# Side-chain swaps in a minibinder against a DUF3263 domain-containing protein

The target is a DUF3263 domain-containing protein from Streptomycetaceae.

Target sequence: MSAETGREPAEGGPADTAEAADVEYAADAAGTPEGAAGGTLSERDRALLAVERQGWPGPGEKERAVRERLDMSPTRYYQLLNALLDDPRALAHDPVTVNRLRRRREARRARR

Starting minibinder sequence: MSKVTWEDIEGEDGQPSQSIRVEYEEDGEELVAYIERFELDGEIRYKLYSNDGEILGSPDPMTKEQIIEYLVEELNLDKEEVEEIINQ

Modelled complex:
Amino acid sequence: MSAETGREPAEGGPADTAEAADVEYAADAAGTPEGAAGGTLSERDRALLAVERQGWPGPGEKERAVRERLDMSPTRYYQLLNALLDDPRALAHDPVTVNRLRRRREARRARR
Amino acid sequence: MSKVTWEDIEGEDGQPSQSIRVEYEEDGEELVAYIERFELDGEIRYKLYSNDGEILGSPDPMTKEQIIEYLVEELNLDKEEVEEIINQ
Repeated sequence: MSAETGREPAEGGPADTAEAADVEYAADAAGTPEGAAGGTLSERDRALLAVERQGWPGPGEKERAVRERLDMSPTRYYQLLNALLDDPRALAHDPVTVNRLRRRREARRARR
Repeated sequence: MSKVTWEDIEGEDGQPSQSIRVEYEEDGEELVAYIERFELDGEIRYKLYSNDGEILGSPDPMTKEQIIEYLVEELNLDKEEVEEIINQ
């Protein structure tokens, strides 16, 4: 006799966004690798998120790492990071980092 | 105080732009923002990025007056210093 009352979906990761399959659908704009990039994140975009995930003593240290590791200005780094926050491939790749940054964005707007 | 100058950078699609770092304070915390300036139809325009990549002020390029007003009124920066930076 099975009791169906405990049939809550205890499956971990319900839907994992897999139902959205956003990674693959987000590639709709596959005609232009520069904007939406077809498929997975580029090596550079993954490196942007890795820099963001790493803890830094302060902004100066992070800025130096951006220049040295990524060979780009901090301004360009943050411009690209801004685009990644709304990219479903970035969310799929590093959900912890992306969700944390999204929450900071929301919290900043609410603190006004 | 701290001396910063505009740095030539490569913008989107390899377009020439310039950038300068500004420090400001919010809720007792020292923060950094980045001003990008570039020419658009013969006029100088500005965008402002936070150190989290959020675009501050307006998502559309701002005029000189608009970004000065934002830096002074919203970020509480000293007007004379802002004008020196922007007019540099």

Every structure and binding outcome described here is a computed prediction, and none has been measured.

## Tyrosine 34 to valine

Swapping tyrosine 34 to valine, in the binder's third strand, is predicted to weaken binding. Tyr34 hydrogen-bonds to the target's Glu63 and rests against that residue, Pro74, Thr75 and Tyr78. Valine reaches only Thr75 and Tyr78, and the binder's Tyr49 also loses its hydrogen bond to target Gln79. This site probably needs the reach of the ring and its hydroxyl. The starting design remains the incumbent, the best so far.

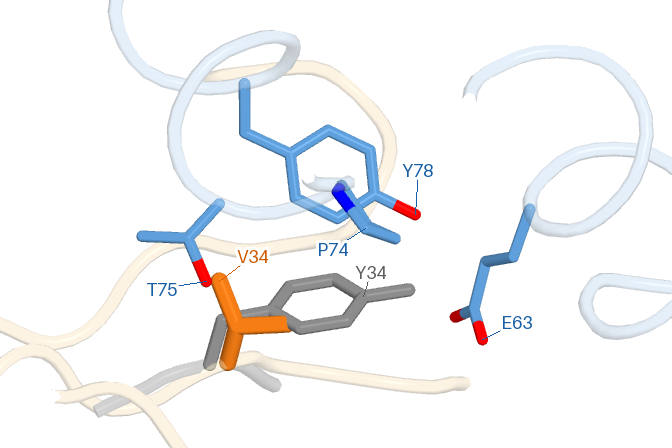
Tyrosine 34 to valine, with the old side chain in gray, the new one in orange, and target Glu63, Pro74, Thr75 and Tyr78 in blue. The close-ups each come from a single predicted structure, whose polar contacts are dashed; some don't hold up in repeat predictions, and the text doesn't count them.

## Serine 2 to lysine

Changing serine 2 to lysine leaves predicted binding about the same. The position lies in a loop at the binder's N-terminus, where neither side chain makes lasting contact with the target. An added charge seems to matter little there, and the swap is not kept.

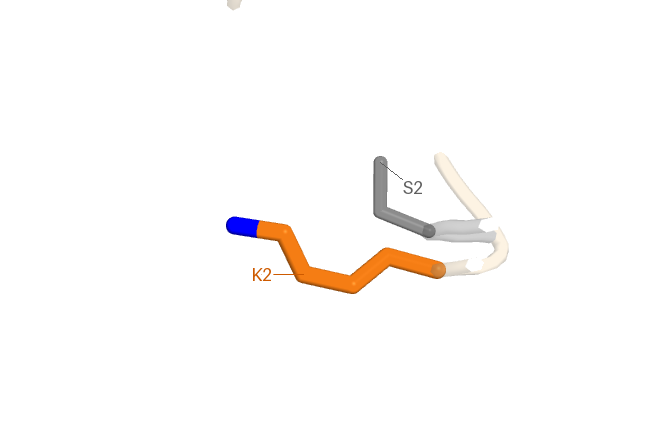
Serine 2 to lysine, with no target residue near enough to show.

## Tyrosine 49 to asparagine

The swap of tyrosine 49 to asparagine is predicted to weaken binding sharply. From the binder's fourth strand, Tyr49 lies against target Thr75 and Gln79 and hydrogen-bonds to the latter. The candidate cannot be placed reliably on the target, so its contacts are unknown. Asparagine can form hydrogen bonds too, but it plausibly lacks the length and broad surface needed here.

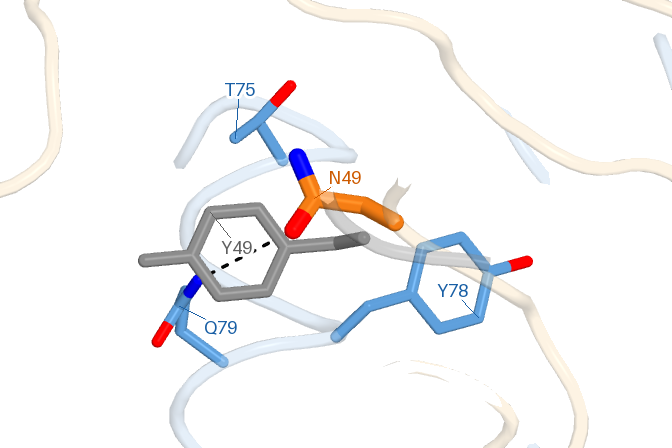
Tyrosine 49 to asparagine, beside target Thr75, Tyr78 and Gln79.

## Aspartate 52 to glutamate

This candidate changes aspartate 52 to glutamate in a binder loop and is predicted to strengthen binding. Asp52 already forms salt bridges with target Arg104 and Arg108. Glu52 keeps them and also packs against Arg104, while the binder's Glu26 gains a bridge to Arg108. The charge is unchanged, so the benefit likely comes from the extra methylene, which adds reach and packing surface. The candidate becomes the incumbent.

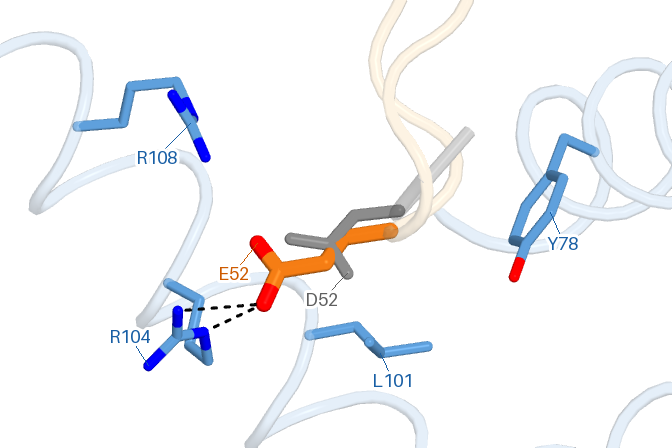
Aspartate 52 to glutamate, among target Tyr78, Leu101, Arg104 and Arg108.

## Glycine 53 to alanine

Binding is predicted to weaken when the next loop residue changes, glycine 53 to alanine. The Gly53 backbone hydrogen-bonds to target Asn82, and alanine exchanges that bond for contact with target Leu81. Binder Glu52 gains packing against target Arg108, but binder Glu26 loses its bridge to that arginine, and binder Tyr49 its hydrogen bond to target Gln79. In this setting, the added packing apparently fails to repay the lost polar contacts.

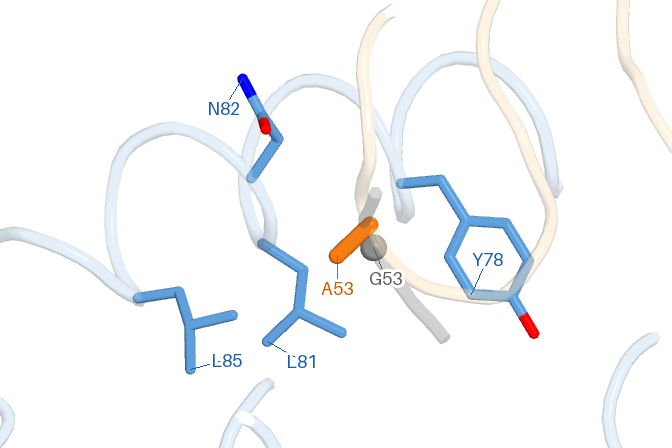
Glycine 53 to alanine, facing target Tyr78, Leu81, Asn82 and Leu85.

## Lysine 47 to proline

Swapping lysine 47 to proline is predicted to weaken binding greatly. Lys47, in the binder's fourth strand, has no persistent contact with the target, yet the candidate yields no trustworthy bound arrangement. Proline lacks a backbone amide hydrogen and fits poorly within strands, so it may distort the one that presents the binder's Tyr49. A residue can matter without touching the target.

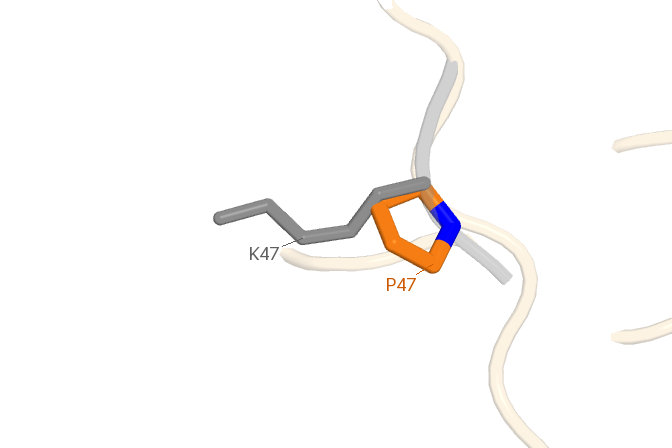
Lysine 47 to proline, with the variant overlaid on the earlier design's pose and no target residue close enough to draw.

## Glycine 53 to phenylalanine

A change of glycine 53 to phenylalanine is predicted to weaken binding. The backbone hydrogen bond to target Asn82 disappears, and the ring finds no stable partner. Other binder residues give up contacts: Arg21 its packing on target Glu63, Asn51 its packing on target Tyr78, and Glu52 its bridge to target Arg108. The ring may be too bulky for the loop to sit as before.

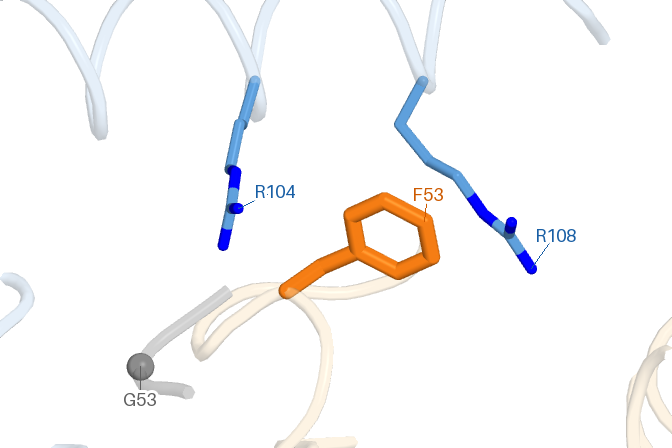
Glycine 53 to phenylalanine, with the old binder overlaid on the new pose near target Arg104 and Arg108.

## Isoleucine 55 to glutamine

Further along the loop, isoleucine 55 to glutamine is predicted to strengthen binding. Ile55 leans on target Asn82, whereas Gln55 makes a backbone hydrogen bond to it, and binder Gly53 loses its own. Binder Glu29 gains a salt bridge to target Arg108, binder Glu54 switches from Arg108 to Arg112, and binder Tyr49 leaves target Thr75. The gain may reflect a resettled loop more than any contact of the glutamine side chain. The new incumbent carries Glu52 and Gln55.

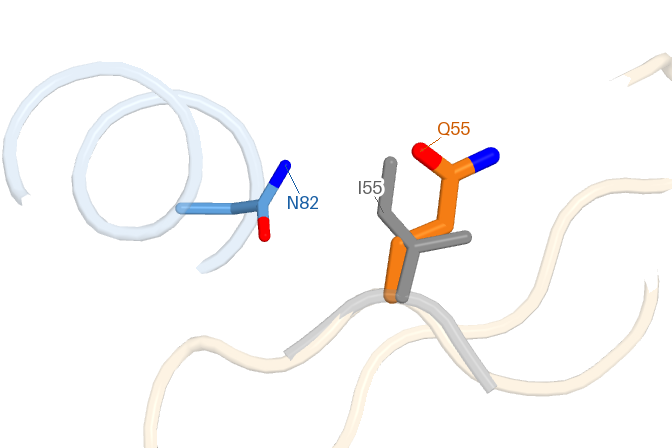
Isoleucine 55 to glutamine, next to target Asn82.

## Glutamate 12 to leucine

In the binder's first strand, glutamate 12 to leucine is predicted to weaken binding substantially. Glu12 only grazes target Arg76 and Gln79, while leucine settles against Gln79 and Leu80. Elsewhere, binder Glu29 loses its bridge to target Arg108, and binder Glu54 trades Arg109 for Arg108. The added local packing does not explain the result, though removing an acid near an arginine-rich surface may contribute.

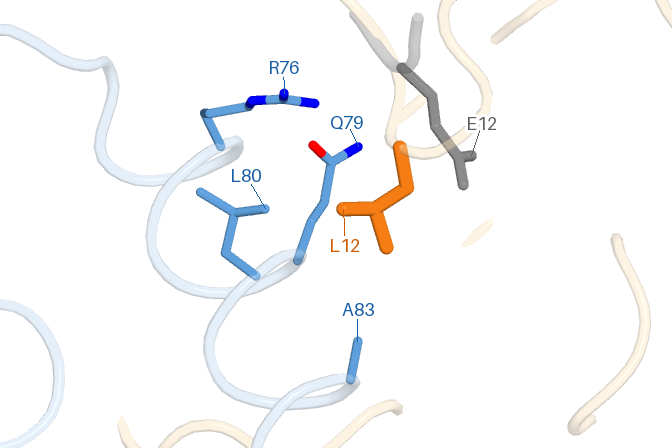
Glutamate 12 to leucine, with target Arg76, Gln79, Leu80 and Ala83.

## Glutamate 52 to aspartate

Returning glutamate 52 to aspartate, now with Gln55 present, is predicted to weaken binding by a wide margin. The shorter acid holds target Arg108 but loses Arg104. Bridges from binder Glu29 to target Arg108 and from binder Glu54 to target Arg112 also vanish. This supports the inference that length matters at position 52 even when the charge is the same, and Glu52 stays.

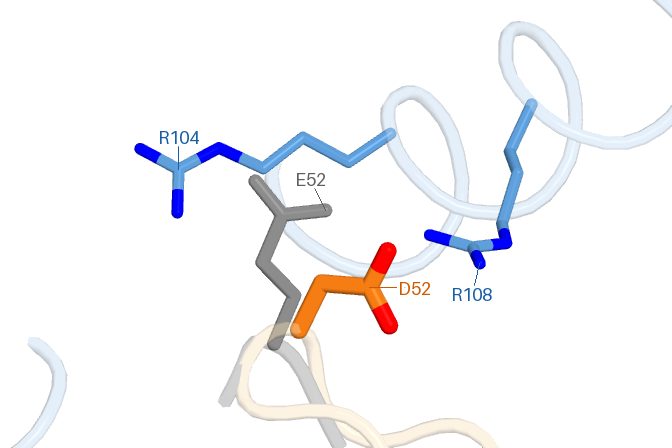
Glutamate 52 to aspartate, near target Arg104 and Arg108.

## Glycine 53 to alanine, alongside Gln55

On the present incumbent, glycine 53 to alanine is predicted to strengthen binding greatly. Here Gly53 merely brushes target Tyr78, Leu81, Asn82 and Leu85. Ala53 both packs against Leu81 and makes a backbone hydrogen bond to Asn82. Target Arg108 gains a bridge from binder Asp27, while binder Glu26 exchanges its bridge to that arginine for packing and a backbone hydrogen bond. Binder Asn51 and Gln55 lose backbone bonds to target Tyr78 and Asn82, respectively.

The same swap is unfavorable beside Ile55, and the two backgrounds differ only at that position. Gln55 probably lets the loop accommodate the methyl group and the bond to Asn82 together, which shows why a rejected swap can deserve another try once a neighbor changes. Ala53 joins Glu52 and Gln55 in the incumbent.

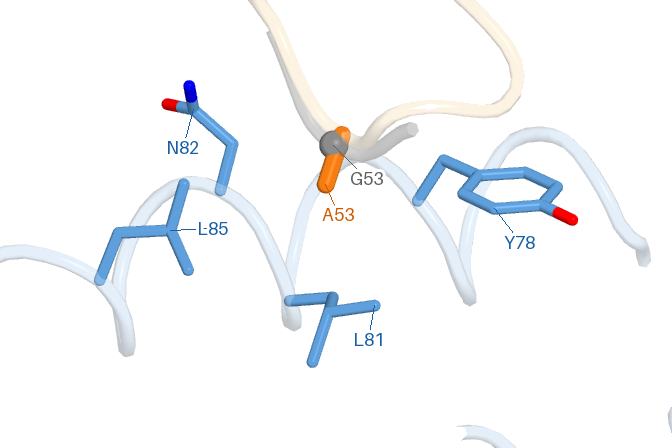
Glycine 53 to alanine, shown with target Tyr78, Leu81, Asn82 and Leu85.

## Asparagine 51 to serine

Shortening asparagine 51 to serine is predicted to weaken binding. Either loop residue touches target Tyr78, so the visible differences lie elsewhere. The backbone hydrogen bond to target Asn82 passes from binder Ala53 to Gln55, and binder Tyr49 loses contact with Asn82. Although binder Glu52 gains packing against target Arg108, asparagine seems to hold the loop in a more favorable position.

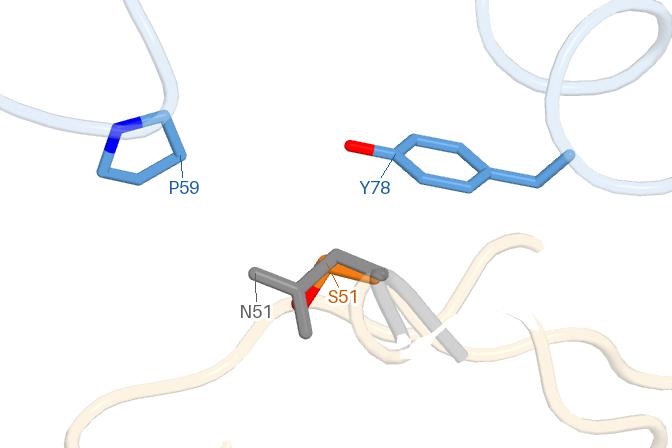
Asparagine 51 to serine, beside target Pro59 and Tyr78.

## Tyrosine 34 to asparagine

With tyrosine 34 to asparagine, binding is predicted to weaken severely. The incumbent's Tyr34 spans target Glu63, Pro74, Thr75 and Tyr78 and hydrogen-bonds to Glu63, whereas the candidate has no dependable modelled complex. Neither a small hydrophobic residue nor a small polar one replaces tyrosine, suggesting that the site favors a large ring with a polar tip.

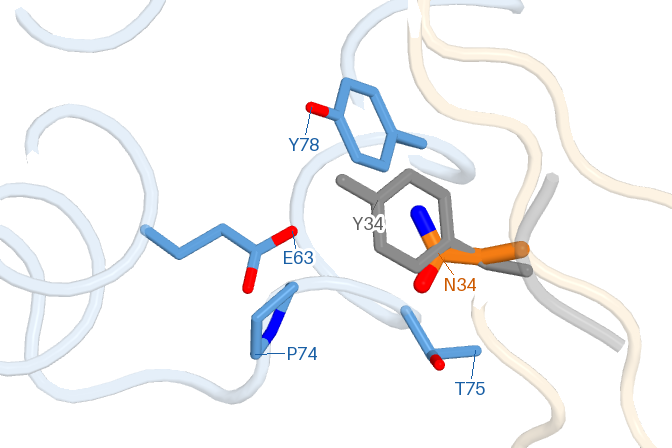
Tyrosine 34 to asparagine, against target Glu63, Pro74, Thr75 and Tyr78.

## Glutamate 52 to valine

The candidate with glutamate 52 to valine is predicted to weaken binding drastically. Glu52 bridges target Arg104 and Arg108, but valine only skims target Lys62 and Tyr78, and the binder shifts on the target. Binder Glu26 and Asp27 lose their hold on Arg108 as well. Taken with the aspartate results, this suggests that a long acidic side chain here helps fix the whole binder's position.

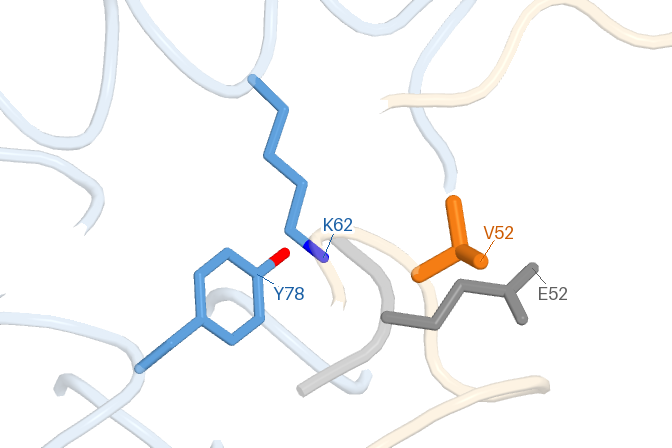
Glutamate 52 to valine, with the old binder overlaid on the new pose near target Lys62 and Tyr78.

## Isoleucine 9 to valine

Trimming isoleucine 9 to valine makes no appreciable difference to predicted binding. Ile9, in the binder's first strand, touches target Ser73 and Thr75, and valine retains only Ser73. The lost contact appears dispensable, perhaps because binder Ser19 and Tyr34 also cover Thr75. The incumbent keeps isoleucine.

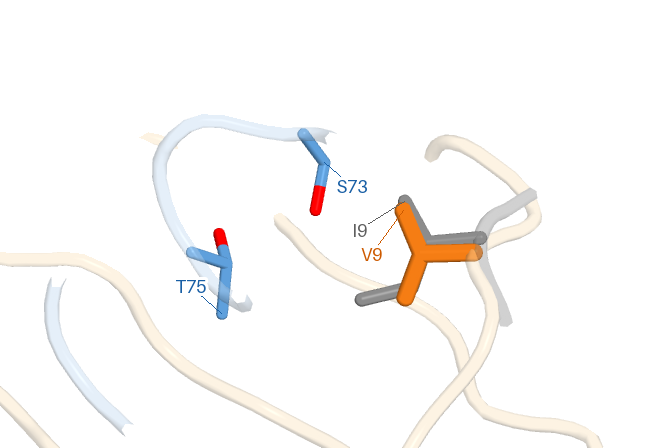
Isoleucine 9 to valine, next to target Ser73 and Thr75.

## Glutamate 54 to glutamine

Converting glutamate 54 to glutamine is predicted to weaken binding steeply. In the binder's loop, Glu54 lies along target Arg105 and forms salt bridges with Arg109 and Arg112. Glutamine keeps the Arg105 contact and adds packing and a hydrogen bond with Arg108, but the bridges are gone, and binder Glu26 and Asp27 lose contacts with Arg108. Because the two side chains are nearly the same size, charge is the likely deciding factor.

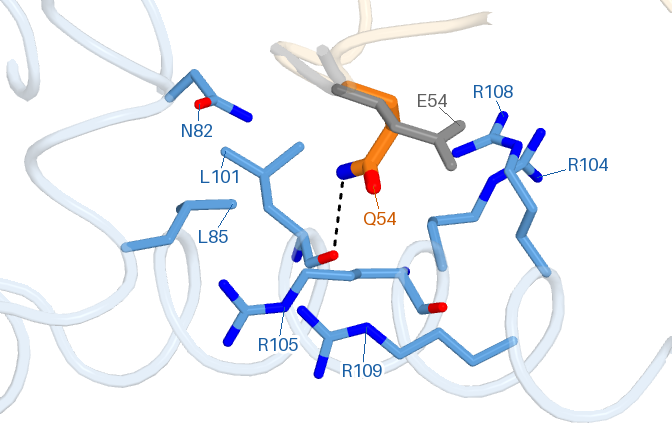
Glutamate 54 to glutamine, with nearby target residues including Arg104, Arg105, Arg108 and Arg109.

## Glutamate 26 to arginine

In the binder's second strand, glutamate 26 to arginine is predicted to weaken binding heavily. Glu26 bridges target Arg112 and meets Arg108 through packing and a backbone hydrogen bond. Arginine instead puts a positive charge close to Arg108. Binder Asp27, Ala53 and Glu54 also lose their respective links to target Arg108, Asn82 and Arg112, so repulsion plausibly unsettles the surrounding network.

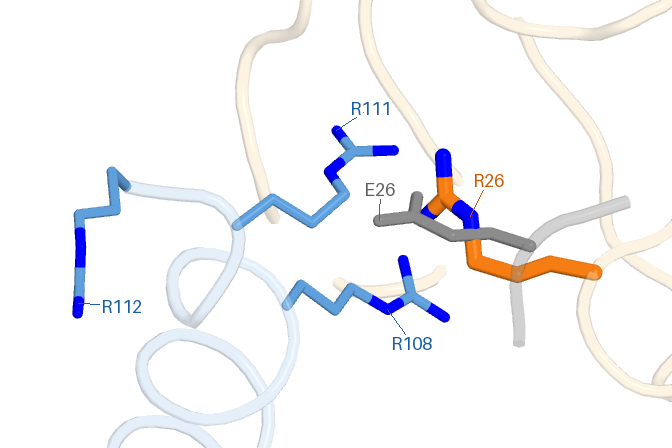
Glutamate 26 to arginine, facing target Arg108, Arg111 and Arg112.

## Glutamine 55 to glutamate

Swapping glutamine 55 to glutamate is predicted to weaken binding. Both residues make only glancing contact with target Asn82, so their own contacts offer no explanation. At target Arg108, binder Glu26 trades its backbone hydrogen bond for a salt bridge, and binder Asp27 loses its bridge. Another negative charge in an already acidic loop, with no partner of its own, may disturb the arrangement.

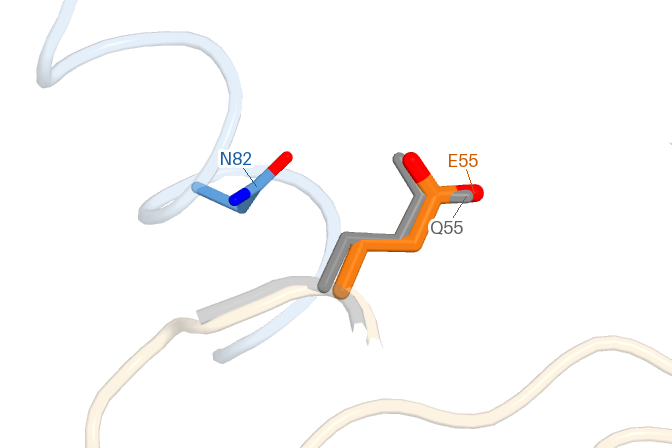
Glutamine 55 to glutamate, beside target Asn82.

## The resulting design

The best design overall carries aspartate 52 to glutamate, glycine 53 to alanine and isoleucine 55 to glutamine. Together these swaps are predicted to strengthen binding greatly over the start, and the interface is modelled with confidence.

Final sequence: MSKVTWEDIEGEDGQPSQSIRVEYEEDGEELVAYIERFELDGEIRYKLYSNEAEQLGSPDPMTKEQIIEYLVEELNLDKEEVEEIINQ

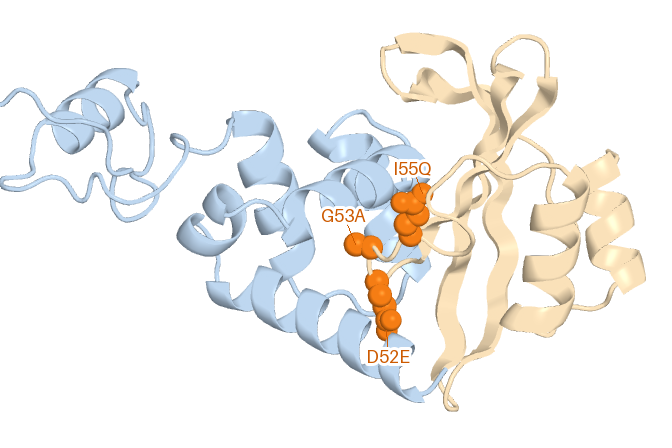
The whole final complex, with the target in pale blue, the binder in pale orange and the side chains that differ from the start as orange spheres.

## What this target wants from a binder

The predictions favor well-placed acids facing the target's Arg104, Arg108, Arg109, Arg111 and Arg112. Binder Glu26, Glu52 and Glu54 each outperform the alternatives tried, with Asp27 and Glu29 adding salt bridges. Position 52 appears to need glutamate's length as well as its charge.

They also favor tyrosines at binder positions 34 and 49, the first covering target Glu63, Pro74, Thr75 and Tyr78, the second Gln79 and Asn82. In the binder's loop, asparagine is preferred at 51 and neutral glutamine at 55. Alanine at 53 suits target Leu81 and Asn82, but its benefit appears only with Gln55 in place.

Binder position 2 tolerates lysine and position 9 tolerates valine, without predicted gain. The predictions argue against shrinking either tyrosine, placing proline at strand position 47, putting a bulky ring at 53, or replacing Glu12 with a hydrophobic residue. They also disfavor neutralizing or reversing the acids that pair with the target's arginines, and adding an unpaired acid at 55.